# Substitutions in a nanobody against a Bacteroidales SKP1 component POZ domain-containing protein

The target is a SKP1 component POZ domain-containing protein from Bacteroidales, or possibly one domain of it: MDNKRIIEMAVSDAMTEKPIEFEVGEKTFTVNPPTLGKMQVLSKYYLALEIDDKELGKHPQVESMRVCEAKTDIVCSLMAASTLDSREDLLNDDKIAELADFFKWNCKPSDFSLMLLALLTQVRYENFISSIRLAAILRQNKPK

The starting nanobody, numbered sequentially along its chain: EVQLVESGGGLVQAGGSLRLSCVASGITYGNLNLAWYRQPPGNERDWVATIMGGSIYYADSVKGRFTVSRDNAKNTLYLQMNSLEPEDTATYYCWDIFRDIWGQGTLVTVSS

This is the structural model for those sequences.
Amino acid sequence: MDNKRIIEMAVSDAMTEKPIEFEVGEKTFTVNPPTLGKMQVLSKYYLALEIDDKELGKHPQVESMRVCEAKTDIVCSLMAASTLDSREDLLNDDKIAELADFFKWNCKPSDFSLMLLALLTQVRYENFISSIRLAAILRQNKPK
Amino acid sequence: EVQLVESGGGLVQAGGSLRLSCVASGITYGNLNLAWYRQPPGNERDWVATIMGGSIYYADSVKGRFTVSRDNAKNTLYLQMNSLEPEDTATYYCWDIFRDIWGQGTLVTVSS
Repeated sequence: MDNKRIIEMAVSDAMTEKPIEFEVGEKTFTVNPPTLGKMQVLSKYYLALEIDDKELGKHPQVESMRVCEAKTDIVCSLMAASTLDSREDLLNDDKIAELADFFKWNCKPSDFSLMLLALLTQVRYENFISSIRLAAILRQNKPK
Repeated sequence: EVQLVESGGGLVQAGGSLRLSCVASGITYGNLNLAWYRQPPGNERDWVATIMGGSIYYADSVKGRFTVSRDNAKNTLYLQMNSLEPEDTATYYCWDIFRDIWGQGTLVTVSS
């Protein structure tokens, strides 16, 4: 089963709180529904990606490709952290960096942007990040 | 295997409202990552709105007038169109982002 079909099925399963599974090289990886602590770790990577929400809505695959090209290392770190679940692993910067490097050198470009899109569709990430961004913007732009 | 069917189009006067539906069939899950596009007569297809994951995005031209909602139990995406203008006249299509599948479209005509 190729990664495109696996991702299509996994996106549906994520909406029903099932894991996303994907393959890189000869290895299979799993993204489990996140705990609150995992969401906090992942939000740091999502913020660093500086995704253009307007372009993401308009041309999701084009924006995903742009982010993958401009922020390759951060996307790989997000993918790496997304496959980890324990507090120990999620706080282990060296483990995340090593796994991110593996993704960088083994992931096909077409699969790479689709996997970022799949991660972006996980139910609470975008809502959580959007709420934090909006609160910060409204605080900065509040009338004097 | 997955098919998208739009409905709810028709003739409406300027200032009026219309609600479009996109029903997904062949689905084994409840959530959809879908977008609405429209093609005015003789023109290119324009983006209208997207629902992807937990986020909803709108084109500037429809923001505040159009609202997207989703009924997961019915595998249906809705587009509520208010304050319609003649420039909103188009065939409206729903698109599945990950499967790259388009519906057949539903025609909306807004008369002045």

All structures and outcomes here are computed predictions, and none has been tested by experiment.

## F98→Y

F98, in the binder's CDR3, rests against the target's I7, V11, L117, A118 and T121. With tyrosine in its place, the modelled interaction gets much weaker, and the starting design remains the incumbent. The mutant has no reliable pose. The added hydroxyl probably suits this largely nonpolar patch poorly, since burying it costs hydration and requires extra room.

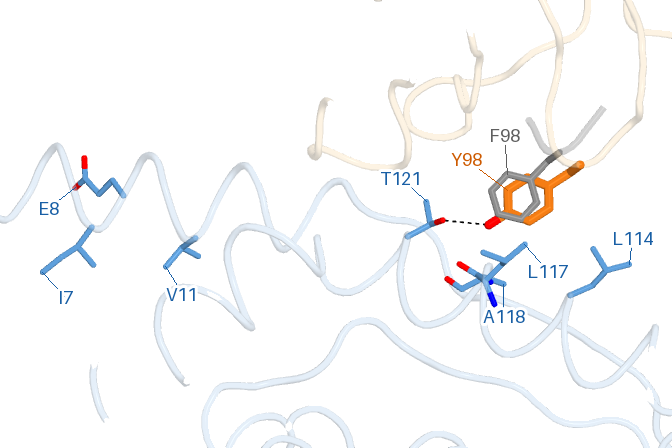
F98→Y near target I7, V11, L117, A118 and T121, with the old side chain gray, the new one orange and target residues blue. Each close-up shows one of several predicted models, with close polar atoms joined by dashes; the discussion ignores those that don't recur across predictions.

## Y57→K and F98→D

The binder's Y57, in CDR2, lies against target D53 and G57, while F98 covers the hydrophobic patch. Replacing both rings with charged side chains is expected to reduce affinity sharply, and no convincing complex emerges. A carboxylate among aliphatic side chains is a plausible cause, but the effects of the two substitutions cannot be separated.

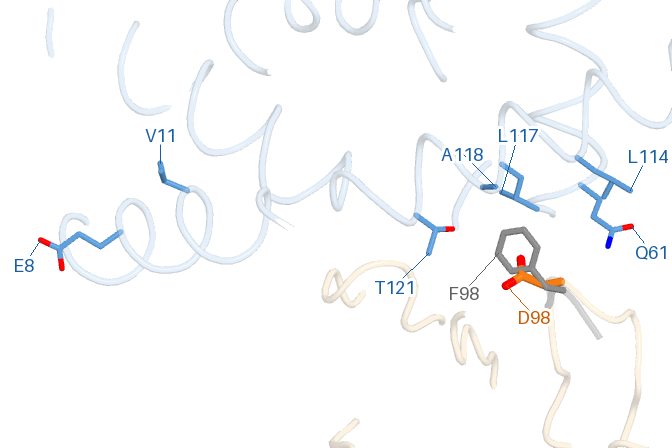
F98→D near target V11, L117, A118 and T121.

## Y57→N

Here only the binder's Y57 changes, giving up its ring beside target D53 and G57. The modelled interaction is far weaker than the incumbent's, with no dependable pose. Glycine leaves the helix backbone exposed, so target G57 offers a surface on which a broad ring can lie. Asparagine is probably too small to cover it.

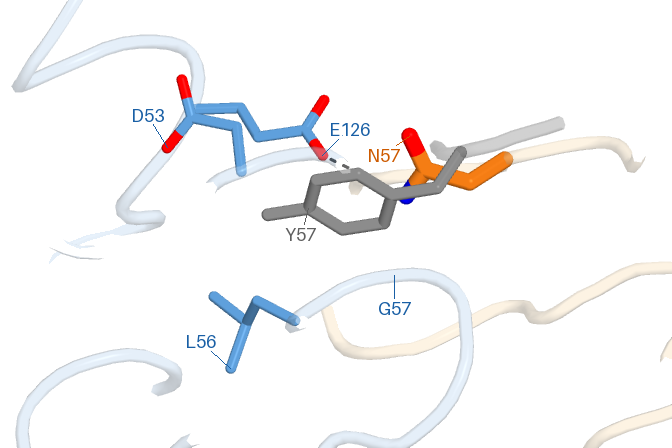
Y57→N near target D53, L56, G57 and E126.

## F98→W

Tryptophan puts a larger aromatic group where the binder's F98 meets target I7, V11, L117, A118 and T121. A large loss of affinity is predicted, and the mutant cannot be placed with confidence. Taken with the tyrosine result, this suggests a site that fits a plain phenyl ring and accepts little added bulk or polarity.

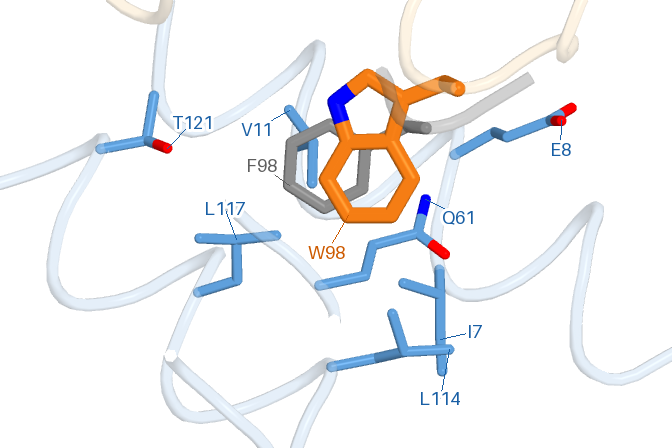
F98→W near target I7, V11, L117 and T121.

## T50→P

The binder's T50, in CDR2, touches target G57 and hydrogen-bonds to its backbone. Proline makes the modelled interaction weaker, so the incumbent stands. The nanobody adopts a different pose, with P50 against target L134. Proline has neither a hydroxyl nor a backbone NH, and it restricts the chain's conformation. Either the missing hydrogen bond or a distorted strand could account for the move.

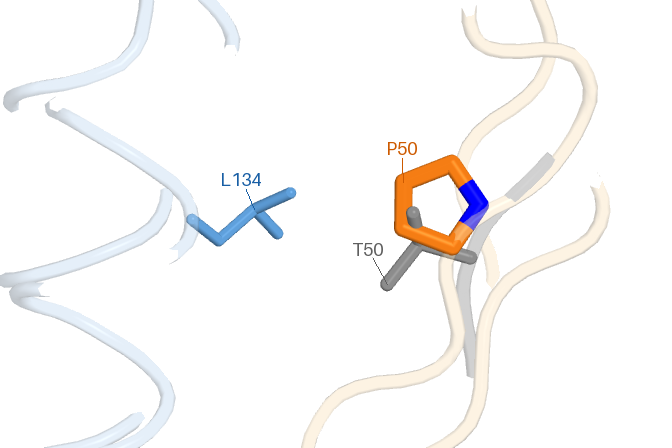
T50→P near target L134, with the old binder laid onto the new pose.

## I97→L

In CDR3, the binder's I97 leans on target P60, and its backbone hydrogen-bonds to target Q61. Its isomer leucine is expected to reduce affinity greatly and yields no trustworthy pose. The contacts alone do not explain so large an effect, although isoleucine's branch next to the backbone may help hold the loop in shape.

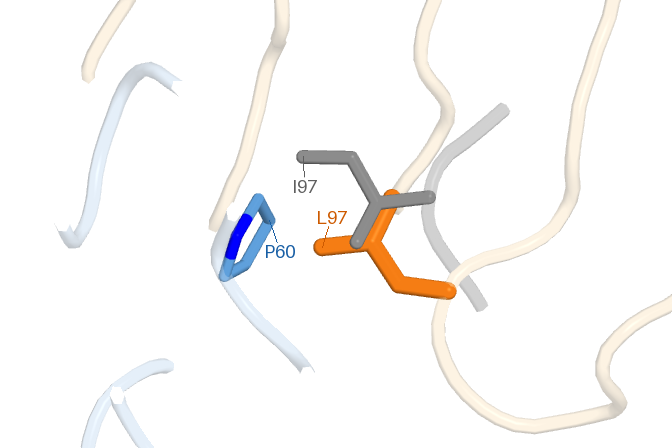
I97→L near target P60.

## Y57→V

Valine offers a small hydrophobic side chain where the binder's Y57 meets target D53 and G57. The modelled interaction weakens greatly, leaving the binding mode uncertain. Nonpolar character alone seems insufficient, perhaps because valine lacks the ring's reach and flat face.

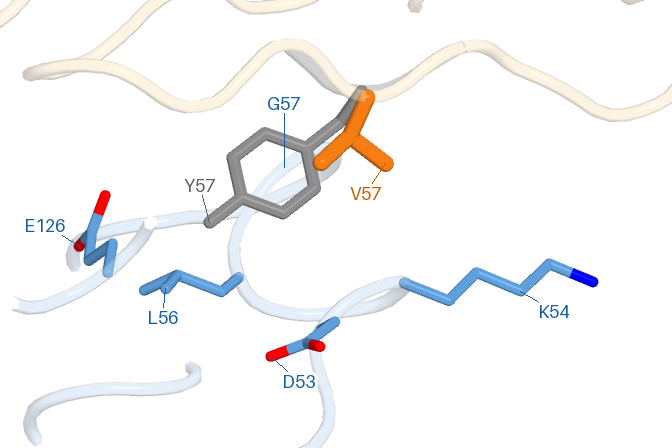
Y57→V near target D53, L56 and G57, with the mutant laid onto the incumbent's pose.

## L34→M and Y57→I

The binder's L34, in CDR1, has no persistent contact with the target, whereas Y57 touches target D53 and G57. Together, these substitutions are expected to reduce affinity by a wide margin. No reliable pose is found. Losing the ring would be consistent with the valine result, but methionine may also contribute by altering the nanobody's own packing.

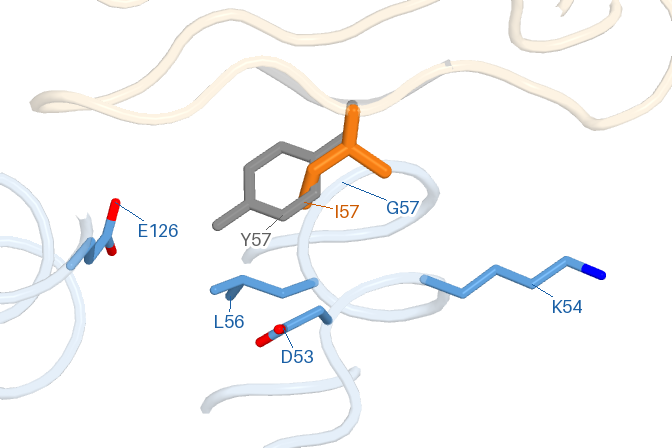
Y57→I near target D53, L56 and G57, with the mutant laid onto the incumbent's pose.

## Y57→E

Glutamate replaces the binder's ring beside target D53 and G57. Again the modelled interaction gets much weaker, and the complex is poorly defined. Besides removing the aromatic surface, the substitution would bring a negative charge close to target D53, probably adding repulsion.

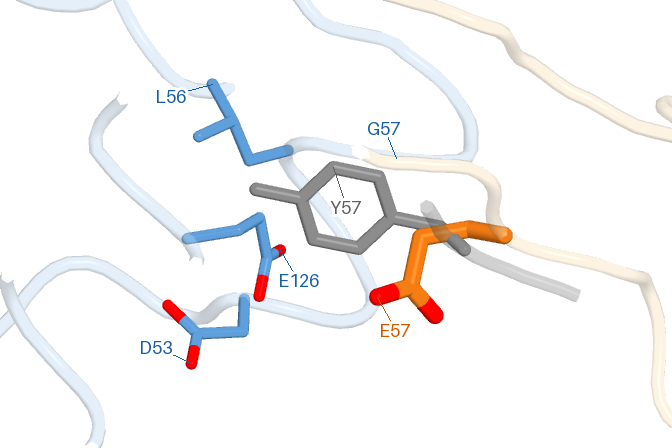
Y57→E near target D53, L56, G57 and E126.

## G53→R

The binder's G53, in CDR2, only grazes target M15 and T121. Arginine here brings a steep fall in predicted affinity and no credible pose. A glycine with few contacts need not mark free space: it may permit a close approach, or a backbone turn that other residues adopt less easily.

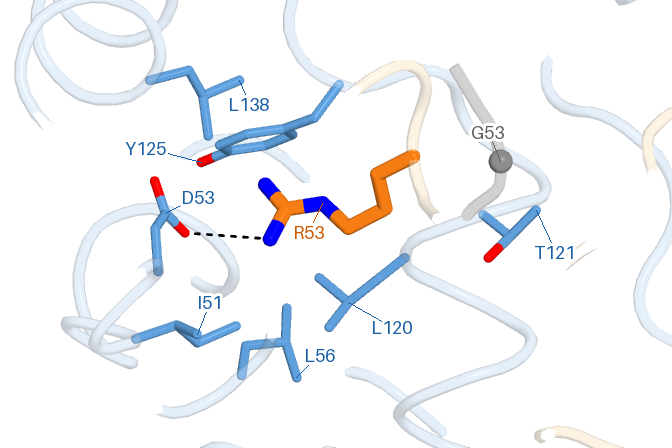
G53→R near target L56, L120, T121 and Y125.

## N33→Q and G53→T

The binder's N33, in CDR1, brushes target V11 and T121, and its G53 lies at the edge of M15 and T121. Enlarging both makes the modelled interaction far weaker, with no settled pose. Crowding near target T121 or strain in the CDR2 turn is possible, though neither substitution can be singled out.

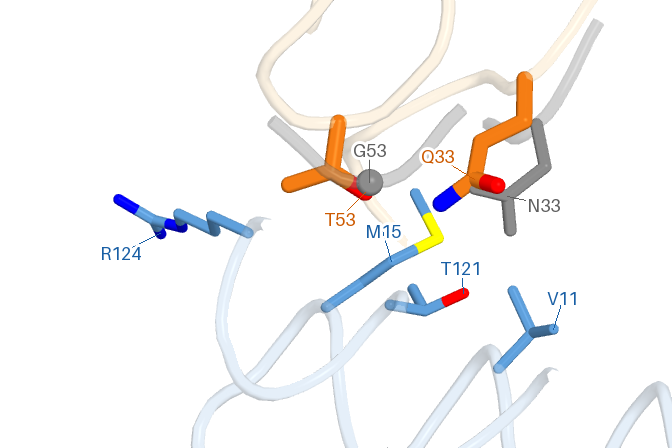
N33→Q and G53→T near target V11, M15, T121 and R124.

## G53→Y and S55→E

This mutant changes two CDR2 residues: G53, which lightly contacts target M15 and T121, and S55, which touches target E126. The pair is expected to reduce affinity substantially and gives no dependable complex. Tyrosine may crowd the turn, and glutamate may repel target E126, but their separate contributions are unknown. The starting design is still the incumbent.

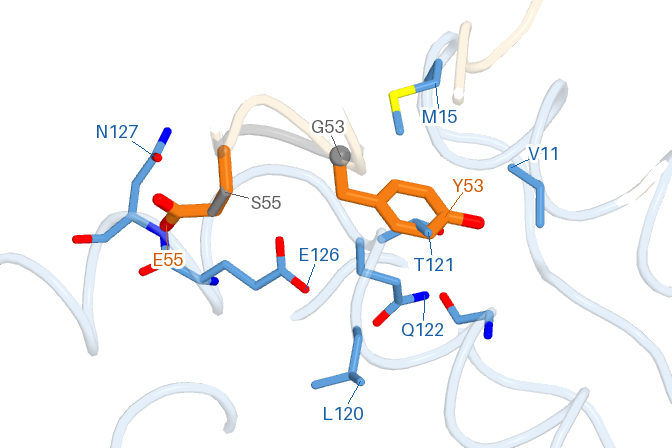
G53→Y and S55→E near target M15, T121 and E126, with the mutant laid onto the incumbent's pose.

## Y29→G

The binder's Y29, in CDR1, rests on target S12. When glycine replaces it, the modelled interaction gets stronger, and this mutant becomes the incumbent. G29 makes no lasting target contact, and the binder's S55 no longer packs against target E126. The contacts therefore do not explain the gain. Glycine may let CDR1 relax into a more suitable conformation.

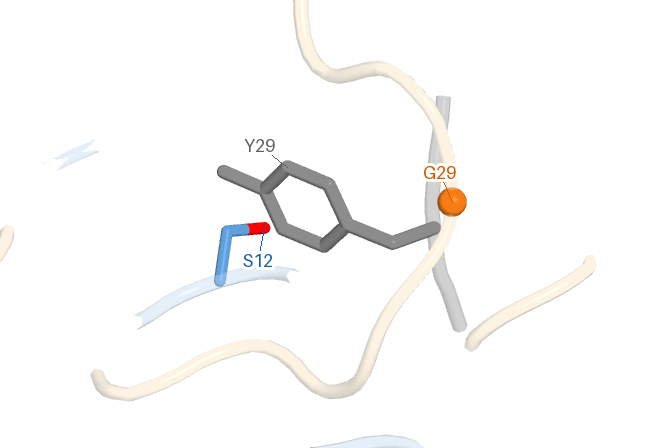
Y29→G near target S12.

## M52→L

In the new incumbent, the CDR2 residue M52 reaches target L56, P60, L117 and T121. Leucine is expected to enhance affinity and is carried forward alongside G29. L52 touches only target L56 and T121, while the binder's Y57 gains contacts with target D53 and L56. The shorter, less flexible side chain may let CDR2 seat better as a whole, even though it reaches less of the target itself.

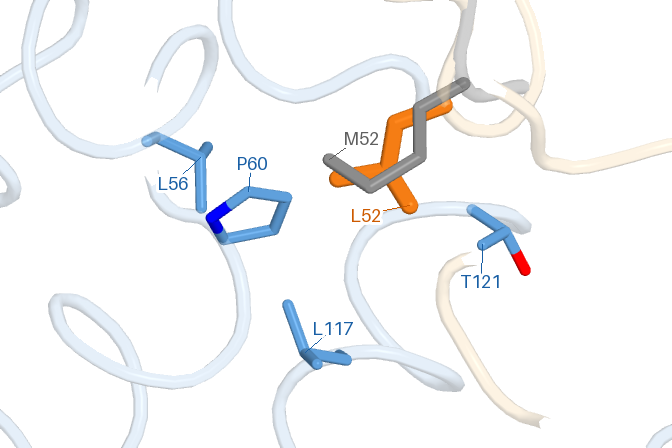
M52→L near target L56, P60, L117 and T121.

## L52→F

Phenylalanine enlarges the binder's L52, which sits against target L56 and T121. The modelled interaction becomes much weaker, and leucine stays. The pose shifts, with F52 touching target L56, L117 and L120. The binder's F98 picks up target V11, but its Y57 loses target L56. The rigid ring probably needs more room than leucine or methionine, gaining hydrophobic contacts at the expense of the overall fit.

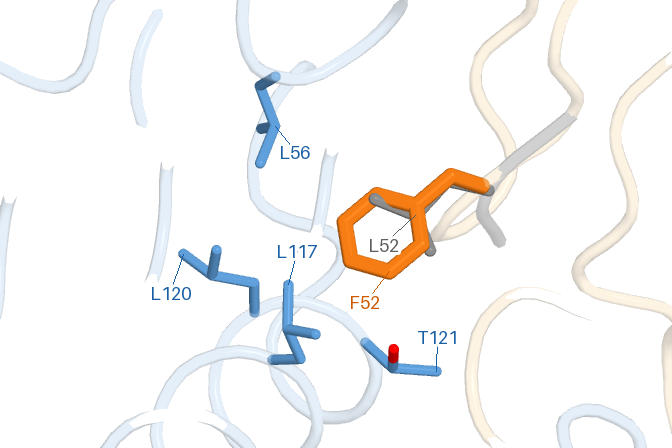
L52→F near target L56, L117, L120 and T121, with the old binder laid onto the new pose.

## S55→R and Y57→W

The incumbent's S55 only skims target R124, Y125 and E126, while its Y57 lies on target D53, L56 and G57. This double substitution is expected to enhance affinity, and the mutant takes over as incumbent.

R55 forms a salt bridge with target D53 and packs against E126. W57 keeps the contacts with target L56 and G57 and hydrogen-bonds to both the side chain and the backbone of D53. Two framework interactions disappear: the hydrogen bond from binder W47 to the target's G57 backbone, and the salt bridge from binder D60 to target K54.

Arginine plausibly complements this acidic part of the target, while tryptophan preserves a flat aromatic face and supplies an indole NH. Neither is tested alone, so the gain belongs to the pair.

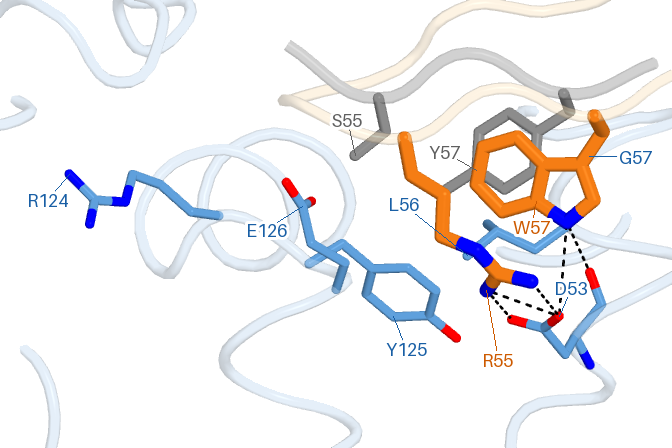
S55→R and Y57→W near target D53, L56, G57 and E126.

## The resulting design

The best design overall carries Y29→G, M52→L, S55→R and Y57→W. Its modelled interaction is much stronger than that of the starting nanobody, and its interface is predicted with confidence.

Final sequence: EVQLVESGGGLVQAGGSLRLSCVASGITGGNLNLAWYRQPPGNERDWVATILGGRIWYADSVKGRFTVSRDNAKNTLYLQMNSLEPEDTATYYCWDIFRDIWGQGTLVTVSS

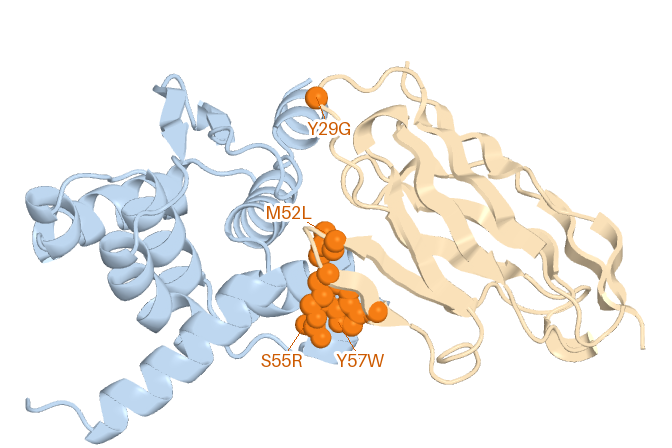
The final complex, with the target pale blue, the binder pale orange and the side chains that differ from the start as orange spheres.

## What the target wants from a binder

The predictions favor closely fitted hydrophobic side chains. Phenylalanine at binder position 98 covers target I7, L117, A118 and T121, and neither tyrosine nor tryptophan can stand in for it. At position 52, against target L56 and T121, leucine is preferred to methionine, and phenylalanine appears too bulky. Isoleucine is preferred to leucine at 97, where it joins the binder's W95 around target P60 and Q61.

Along target D53 to K58, the models favor aromatic cover and hydrogen bonds to the backbone. Binder position 57 calls for a large ring, with tryptophan paired with arginine at 55 the best combination tried. The binder's T50 and Y37 bond to the backbone of target G57 and K58, respectively, and its W47 lies against both.

Glycine is favored over tyrosine at binder position 29 and is best kept at 53. The predictions argue against proline at 50, small or non-aromatic residues at 57, and negative charge facing the target's acidic D53 and E126.